The target is a DUF7716 domain-containing protein from Flavobacterium.

Target sequence: MPDFKNKTWVLSDFVPFVQAKKDRALTYDSNYYYSVYVPDHIDSLSAEMTVYIGDTSEIDDDDNEIYPPDVLEMNFWFGYSCDNFQDVIDLATKQNPNVSISQIVDCLNHYSQYDDFLDIN

Starting nanobody, numbered sequentially along the chain: QVQLVESGGGLVQAGGSLRLSCAASGSIKNLVSKGWYRQAPGKQRELVATIYINGNTYYADSVKGRFTISRDNAKNTVYLQMNSLKPEDTAVYYCRHRAQYLDRRYEYWGQGTQVTVSS

In silico complex, binder last:
């Protein structure tokens, strides 16, 4: 199990980790798949926010979703798939290699709302 | 299509109490939380209180100690008991339910109920 999973992160610490591609294996490894879970009582991401990086949910034989126990205990819910989280961060960084964490958080929030990438230039 | 209907709003004197109810027309699968938001004229909608599926609660600082969220799962109903009401609590109160499924968030909103607190 990759060391970055199944724990909380401050979002502003995890974003550079993703920019450096440390959340990805060189070859396919399903253990590197994750979801970003966020507090339910907060409507948008912020740089100082605590997020949980955990396993994706499973679907049982009765079509019930099974979330990681820690997510349920903390009253967090789904925020981002790893694929979309990575794509938004990578695109923002390609647009401007000096992009700030605050600008990346704006891109993530824009994508969540509009299903579209924010142009930062 | 599940519908949420709020009731229990009205006019009340400062220091008084009201109990809001929110009835759901059916069950929501993969429910995360139920909650109350409010919107005063000219202001953004703000979170008031949330009750999670596991029974934990969250309250905005402005209402802690005065408001209590609760639920009756048999009636598909969530309540907001509002005590020690202030004119600043005057707003339209909205019921909201949240669910998630297959990497998607779902929100269900009621039509709102007016609460007016006179001085």

All structures and outcomes here are computed predictions, and none has been tested in the lab.

The R96S+R105K mutant shows improved predicted binding and becomes the parent sequence. Both positions are in the binder's CDR3 loop. R96 only grazed the target's D40, and serine makes no steady contact. K105 keeps arginine's packing on the target's W77 and hydrogen bond to the F78 backbone, and adds packing on F78. The pose also shifts, bringing CDR1 against the target's N64 and E65, so neither mutation can claim the gain alone.

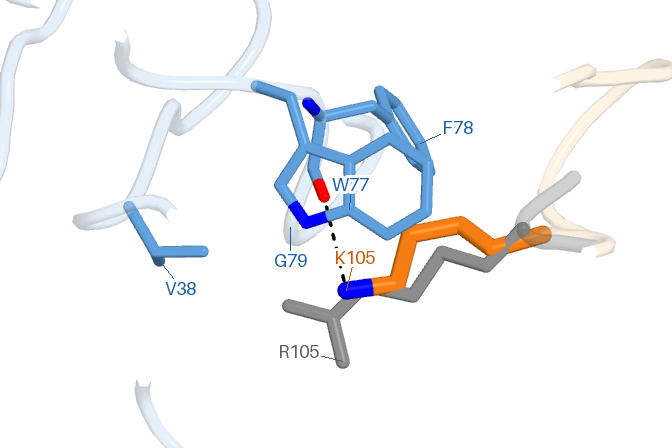
R105K beside the target's W77 and F78, with the old side chain gray, the new one orange and target residues blue. In every panel, a dashed line is a polar contact in that particular model; only those that persist from model to model count as bonds in the text.

Introducing K34M+Y52N+S96R greatly raises predicted affinity, and this mutant takes over as parent. In CDR2, the smaller N52 trades tyrosine's packing on the target's L72 for a hydrogen bond to its backbone, while still bonding to N75. The restored R96 now forms a salt bridge with the target's D40. Position 34, in CDR1, has no steady target contact either way. The pose moves again, and the binder's K29 reaches the target's D62 and D63. The new polar pairings plausibly help, though their shares can't be separated.

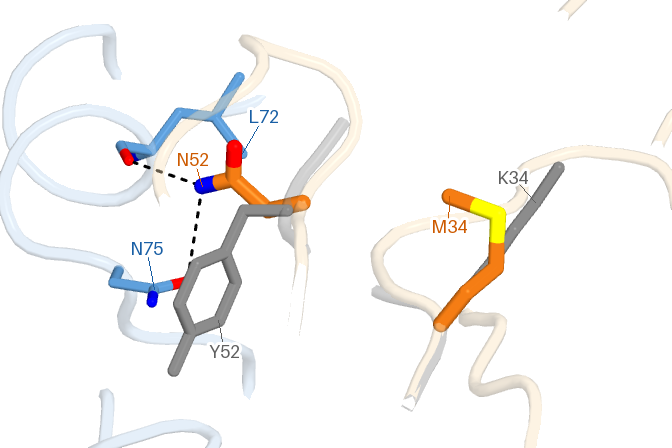
Y52N and K34M with the target's L72 and N75, the old binder laid onto the new pose.

With I53L+R96W, the modelled complex seems far more loosely bound, so the parent stays. In the parent, CDR2's I53 rests on the target's L72 and R96 pairs with D40. The mutant has no reliable pose to inspect, but replacing a charge partner with a bulky neutral ring looks more disruptive than reshaping a hydrophobic side chain.

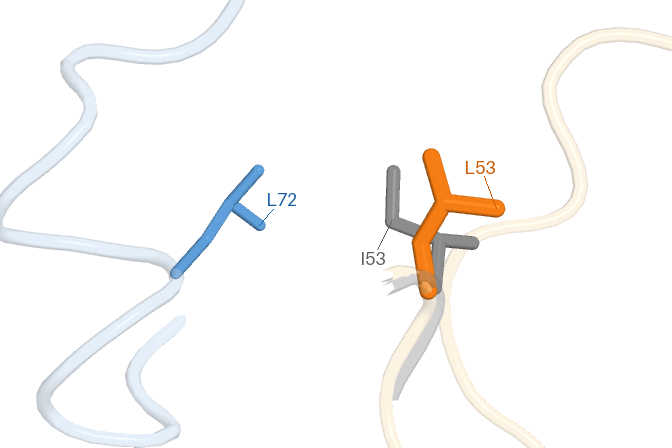
I53L near the target's L72, with the mutant laid onto the parent's pose.

For K105F, the predicted call is much worse binding. Phenylalanine still packs on the target's W77 and F78, but it lacks lysine's charge and its hydrogen bond to the target's S112. The binder's D103 also loses touch with F78. This aromatic patch apparently wants more from position 105 than a greasy surface.

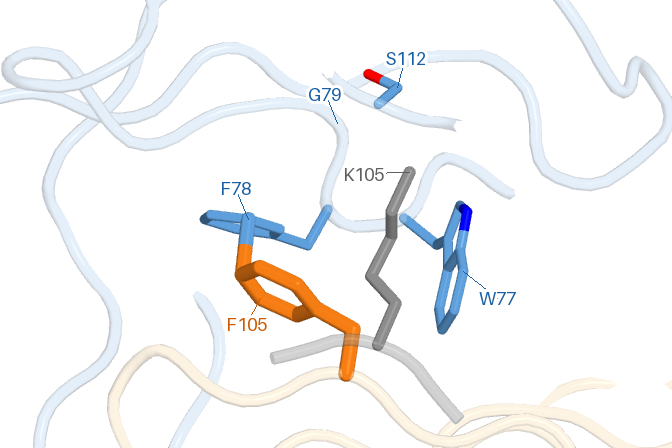
K105F among the target's W77, F78, G79 and S112.

I'd call N52H+N54K a heavy loser for predicted binding. H52 leans on the target's L72 but gives up both of asparagine's hydrogen bonds, to the L72 backbone and N75. Nearby in CDR2, K54 packs on L72 just as N54 did. The lost bonds are the likeliest cost, although the added charge may matter too.

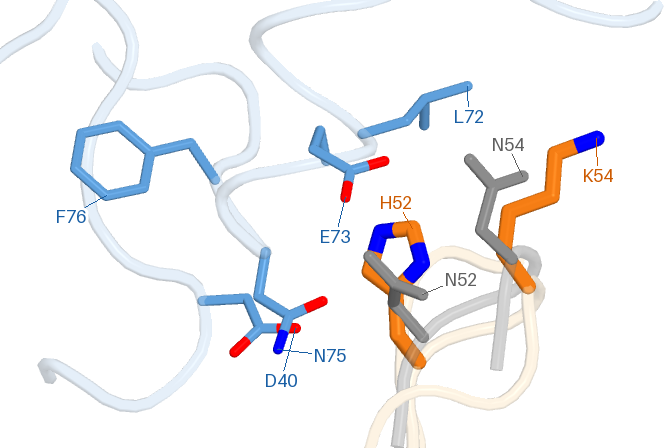
N52H and N54K near the target's L72, E73 and N75.

If S33D+N56D goes ahead, the parent is expected to remain by far the better binder. CDR1's S33 hydrogen bonds to the target's D40, and CDR2's N56 to the backbone of L72 and E73. The mutant finds no convincing pose. Aspartate normally cannot donate a hydrogen bond, and two new negative charges would probably be repelled by this acidic surface.

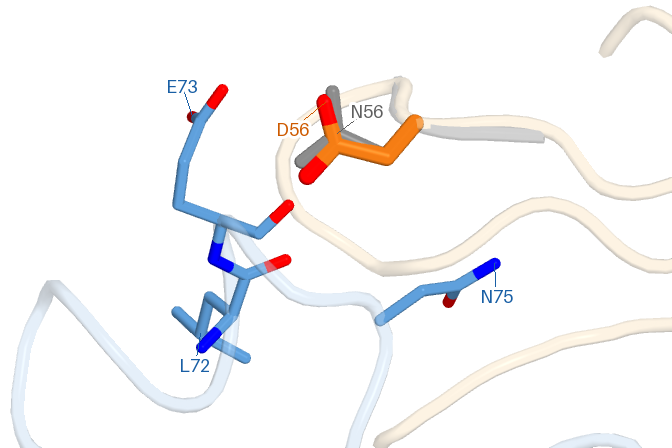
N56D beside the target's L72, E73 and N75, with the mutant laid onto the parent's pose.

The N52R+Y101V mutant shows sharply reduced predicted binding. R52 gains a salt bridge to the target's D40 and a hydrogen bond to the F76 backbone, but asparagine's two bonds go, and the binder's N54 and N56 lose contacts with L72. In CDR3, Y101 packed on the target's I59 and D63 and hydrogen bonded to D63, whereas the short valine just brushes E65. An extra salt bridge does not seem to cover losses in two loops.

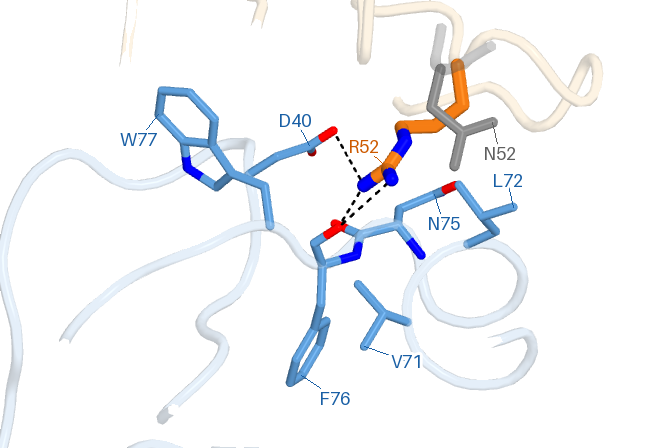
N52R with the target's D40, L72, N75 and F76.

Introducing R96I+R98Y+R104S lowers predicted affinity drastically and leaves no dependable pose. Of these three CDR3 arginines, R104 had no steady target contact, but R96 paired with the target's D40. R98 did more, forming salt bridges with D40 and D43, bonding to the D40 backbone and packing on W77. Stripping the positive charge from this acidic patch is the probable cause.

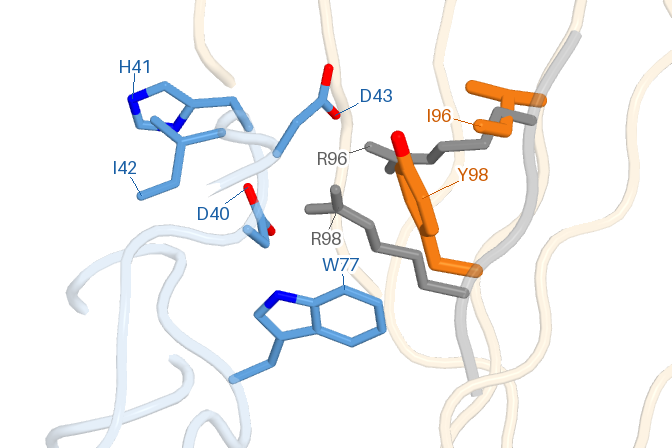
R98Y and R96I by the target's D40, D43 and W77.

With S33I+R98K, the modelled complex seems about as tightly bound, and the parent is kept. I33 exchanges serine's hydrogen bond to the target's D40 for packing on D40 and W77. K98 holds on to the D40 backbone and W77 but loses arginine's salt bridges, while the binder's R96 switches from D40 to D43. Retained positive charge and extra packing may offset the missing bonds.

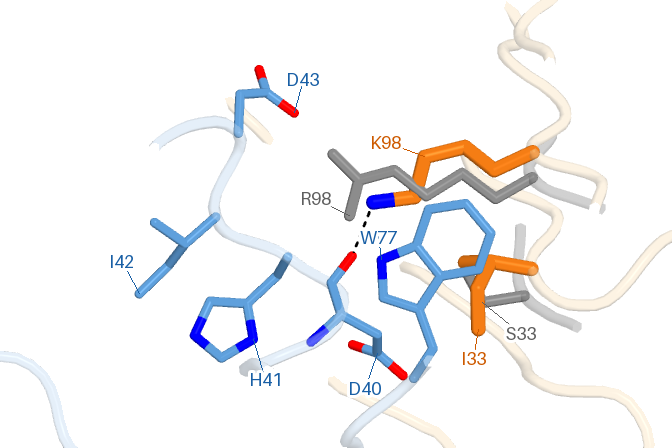
R98K and S33I near the target's D40, D43 and W77.

For N52Y+K105R, which restores two starting residues, the predicted call is worse binding. Y52 packs on the target's D40 and N75 instead of making asparagine's hydrogen bonds, and the neighboring CDR2 contacts rearrange. R105 stays on the target's W77 and F78 without the bond to S112. Either reversal could be responsible.

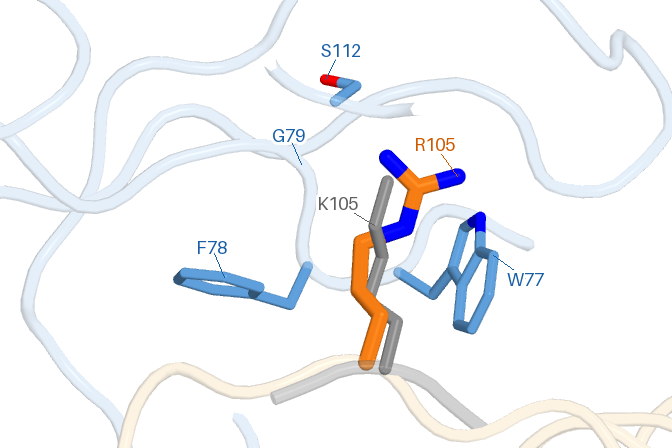
K105R beside the target's W77, F78 and S112.

I'd call S33R+R96S a loser for predicted binding. In effect, it moves the salt bridge with the target's D40 from CDR3 to CDR1: R33 makes it and packs on W77, while S96 has no steady contact. The binder's R98 also loses its bond to the D40 backbone, and framework residue Y37 its bond to D43. Where the charge comes from seems to matter.

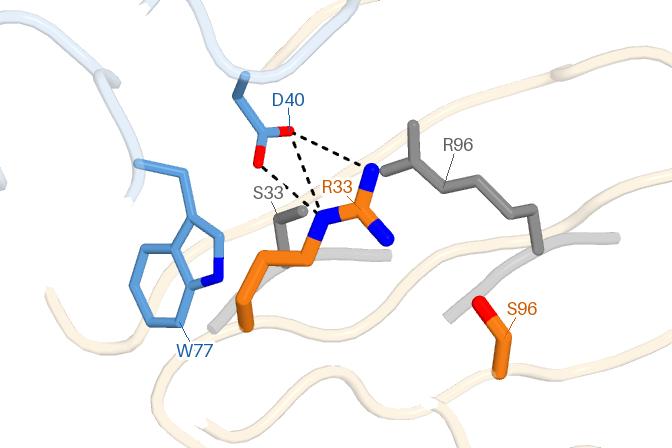
S33R and R96S with the target's D40 and W77.

If V32F+N54L goes ahead, the parent is expected to stay the better binder. CDR1's V32 touches only the target's Y67, while phenylalanine also reaches L72, F76 and W77. L54 packs on L72 as asparagine did. Apart from a lost hydrogen bond between the binder's Y101 and the target's D63, the contacts offer little explanation.

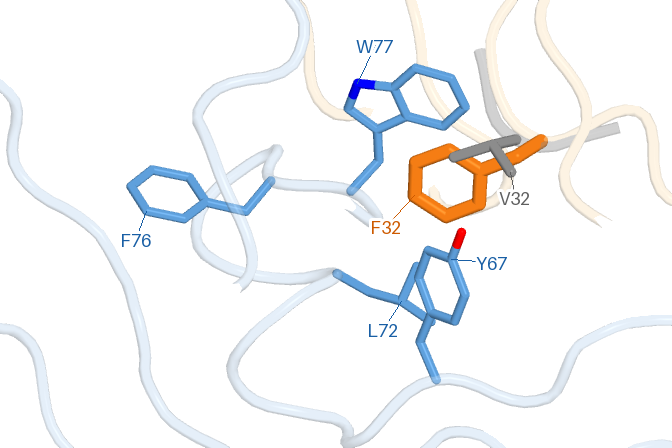
V32F among the target's Y67, L72, F76 and W77.

The V32F+K105Q mutant shows reduced predicted binding. F32 again spreads over the target's Y67, L72, F76 and W77, while the binder's N30 loses its hold on E65. Q105 keeps lysine's packing and bonds to the target's F78 backbone instead of S112, but carries no charge. In neither pairing does the larger ring's extra packing bring a net gain.

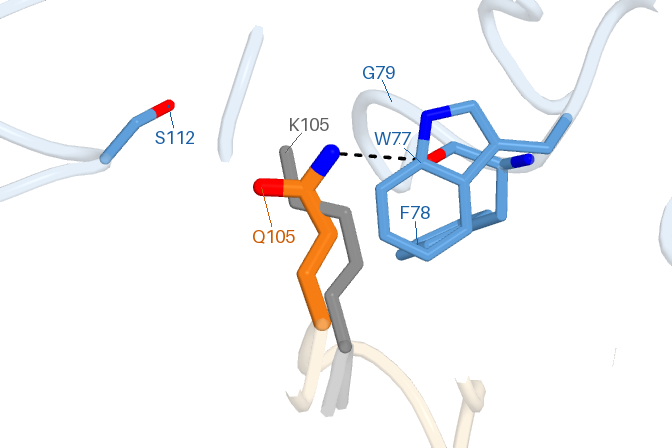
K105Q with the target's W77, F78 and S112.

Introducing K29E+Y101F+K105I lowers predicted affinity steeply. CDR1's K29 lay against the target's D63 and hydrogen bonded to the D62 backbone and N64. Glutamate makes no steady contact there, probably because like charges repel. F101 still packs on the target's I59 but has no hydroxyl for D63, and I105 keeps only the packing on W77 and F78. All three remove a hydrogen bond donor, so the blame may be shared.

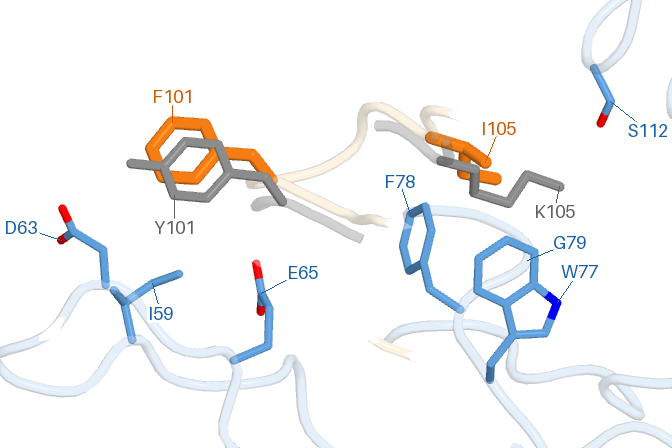
K105I and Y101F with the target's I59, D63, W77, F78 and S112.

With K105W, the modelled complex seems much more loosely bound. Tryptophan packs on the target's W77 and F78, and the bond to S112 is the only contact lost. As with phenylalanine, one substitution is enough for a large drop, which suggests that lysine's charged, flexible side chain suits this site better than a ring.

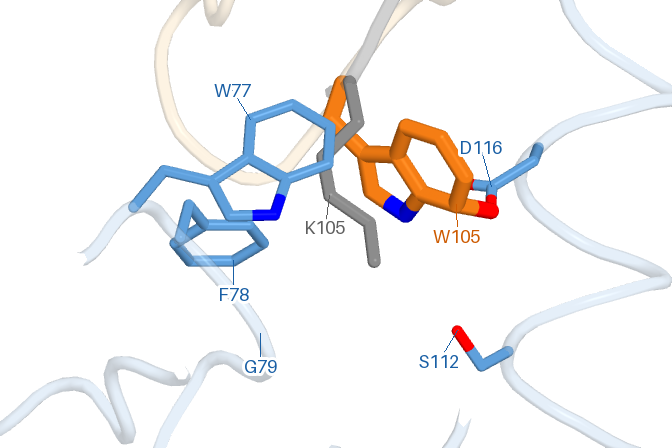
K105W near the target's W77, F78, S112 and D116.

For T50D+N56S+R98L, the predicted call is far worse binding, with no trustworthy pose. CDR2's T50 sat just within reach of the target's D40 and N75, so aspartate would put one acid beside another. S56 may be too short for asparagine's bonds to the target's L72 and E73 backbone, and L98 cannot form salt bridges with D40 or D43.

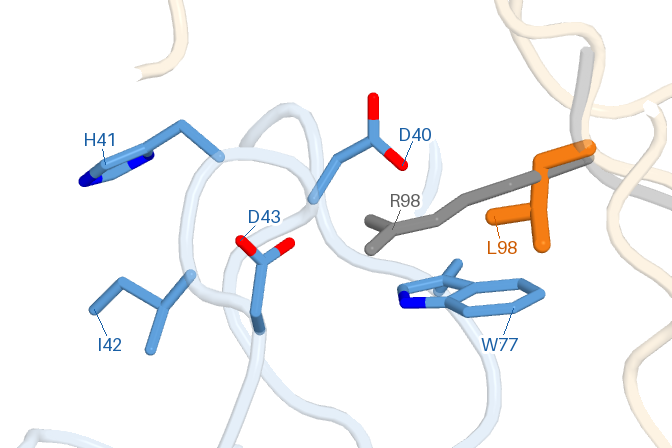
R98L by the target's D40, D43 and W77, with the mutant laid onto the parent's pose.

I'd call Q100T a winner for predicted binding, and it becomes the parent. This CDR3 glutamine hydrogen bonded to the target's E65 and Y67 and packed on both, as well as on F78. Threonine keeps the bond and packing with Y67 and now rests on W77. Next door, the binder's Y101 gains a backbone hydrogen bond to E65 while losing its packing on I59. The shorter side chain may let the loop settle more snugly.

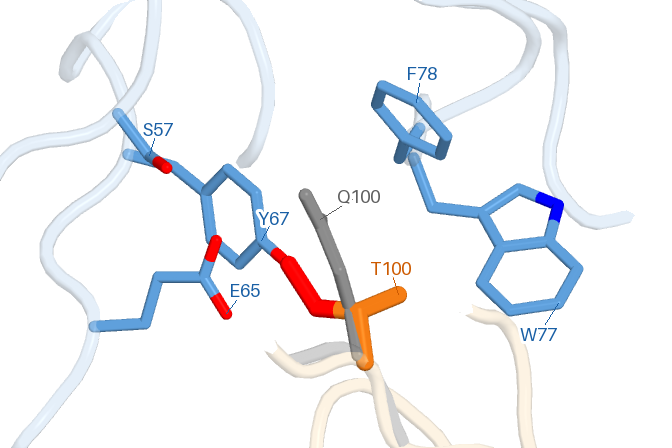
Q100T among the target's E65, Y67, W77 and F78.

If N56Y+R98F goes ahead, the new parent is expected to be much the better binder. Its N56 bonds to the target's L72 backbone and packs on N75, and R98 still bridges D40 and D43. With rings at both positions, no credible pose emerges. Every mutant with an uncharged residue at 98 has fared this way, though each carried other mutations too.

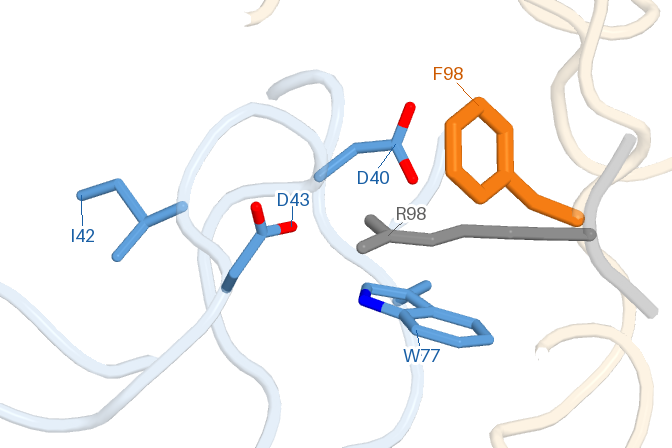
R98F near the target's D40, D43 and W77, with the mutant laid onto the parent's pose.

The best design overall carries K34M+Y52N+Q100T+R105K relative to the start. It has a confidently modelled interface and is predicted to bind far better than the starting nanobody.

Final sequence: QVQLVESGGGLVQAGGSLRLSCAASGSIKNLVSMGWYRQAPGKQRELVATININGNTYYADSVKGRFTISRDNAKNTVYLQMNSLKPEDTAVYYCRHRATYLDRKYEYWGQGTQVTVSS

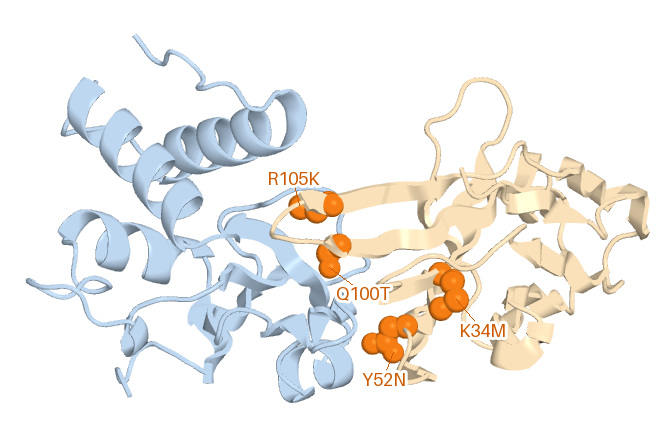
The whole final complex, with the target pale blue, the binder pale orange and side chains that differ from the start as orange spheres.

Against this target, the predictions favor positive charges and well-placed hydrogen bond donors. The binder's R96 and R98 carry the interface at the target's D40 and D43, supported by S33, although lysine at 98 is tolerated alongside I33. The binder's K29 and Y101 serve the target's other acidic stretch, D62 to E65. In CDR2, the compact amides of N52 and N56 suit the target's L72 backbone and N75. At the target's aromatic Y67, W77 and F78, the favored binder residues are valine at 32, threonine at 100 and lysine at 105.

The clearest thing to avoid is an aromatic ring at binder position 105. Mutants with several changes also argue against uncharged residues at 98, larger side chains at 52 and new acids facing the target's own. In these predictions, extra packing seldom makes up for a lost charge or hydrogen bond.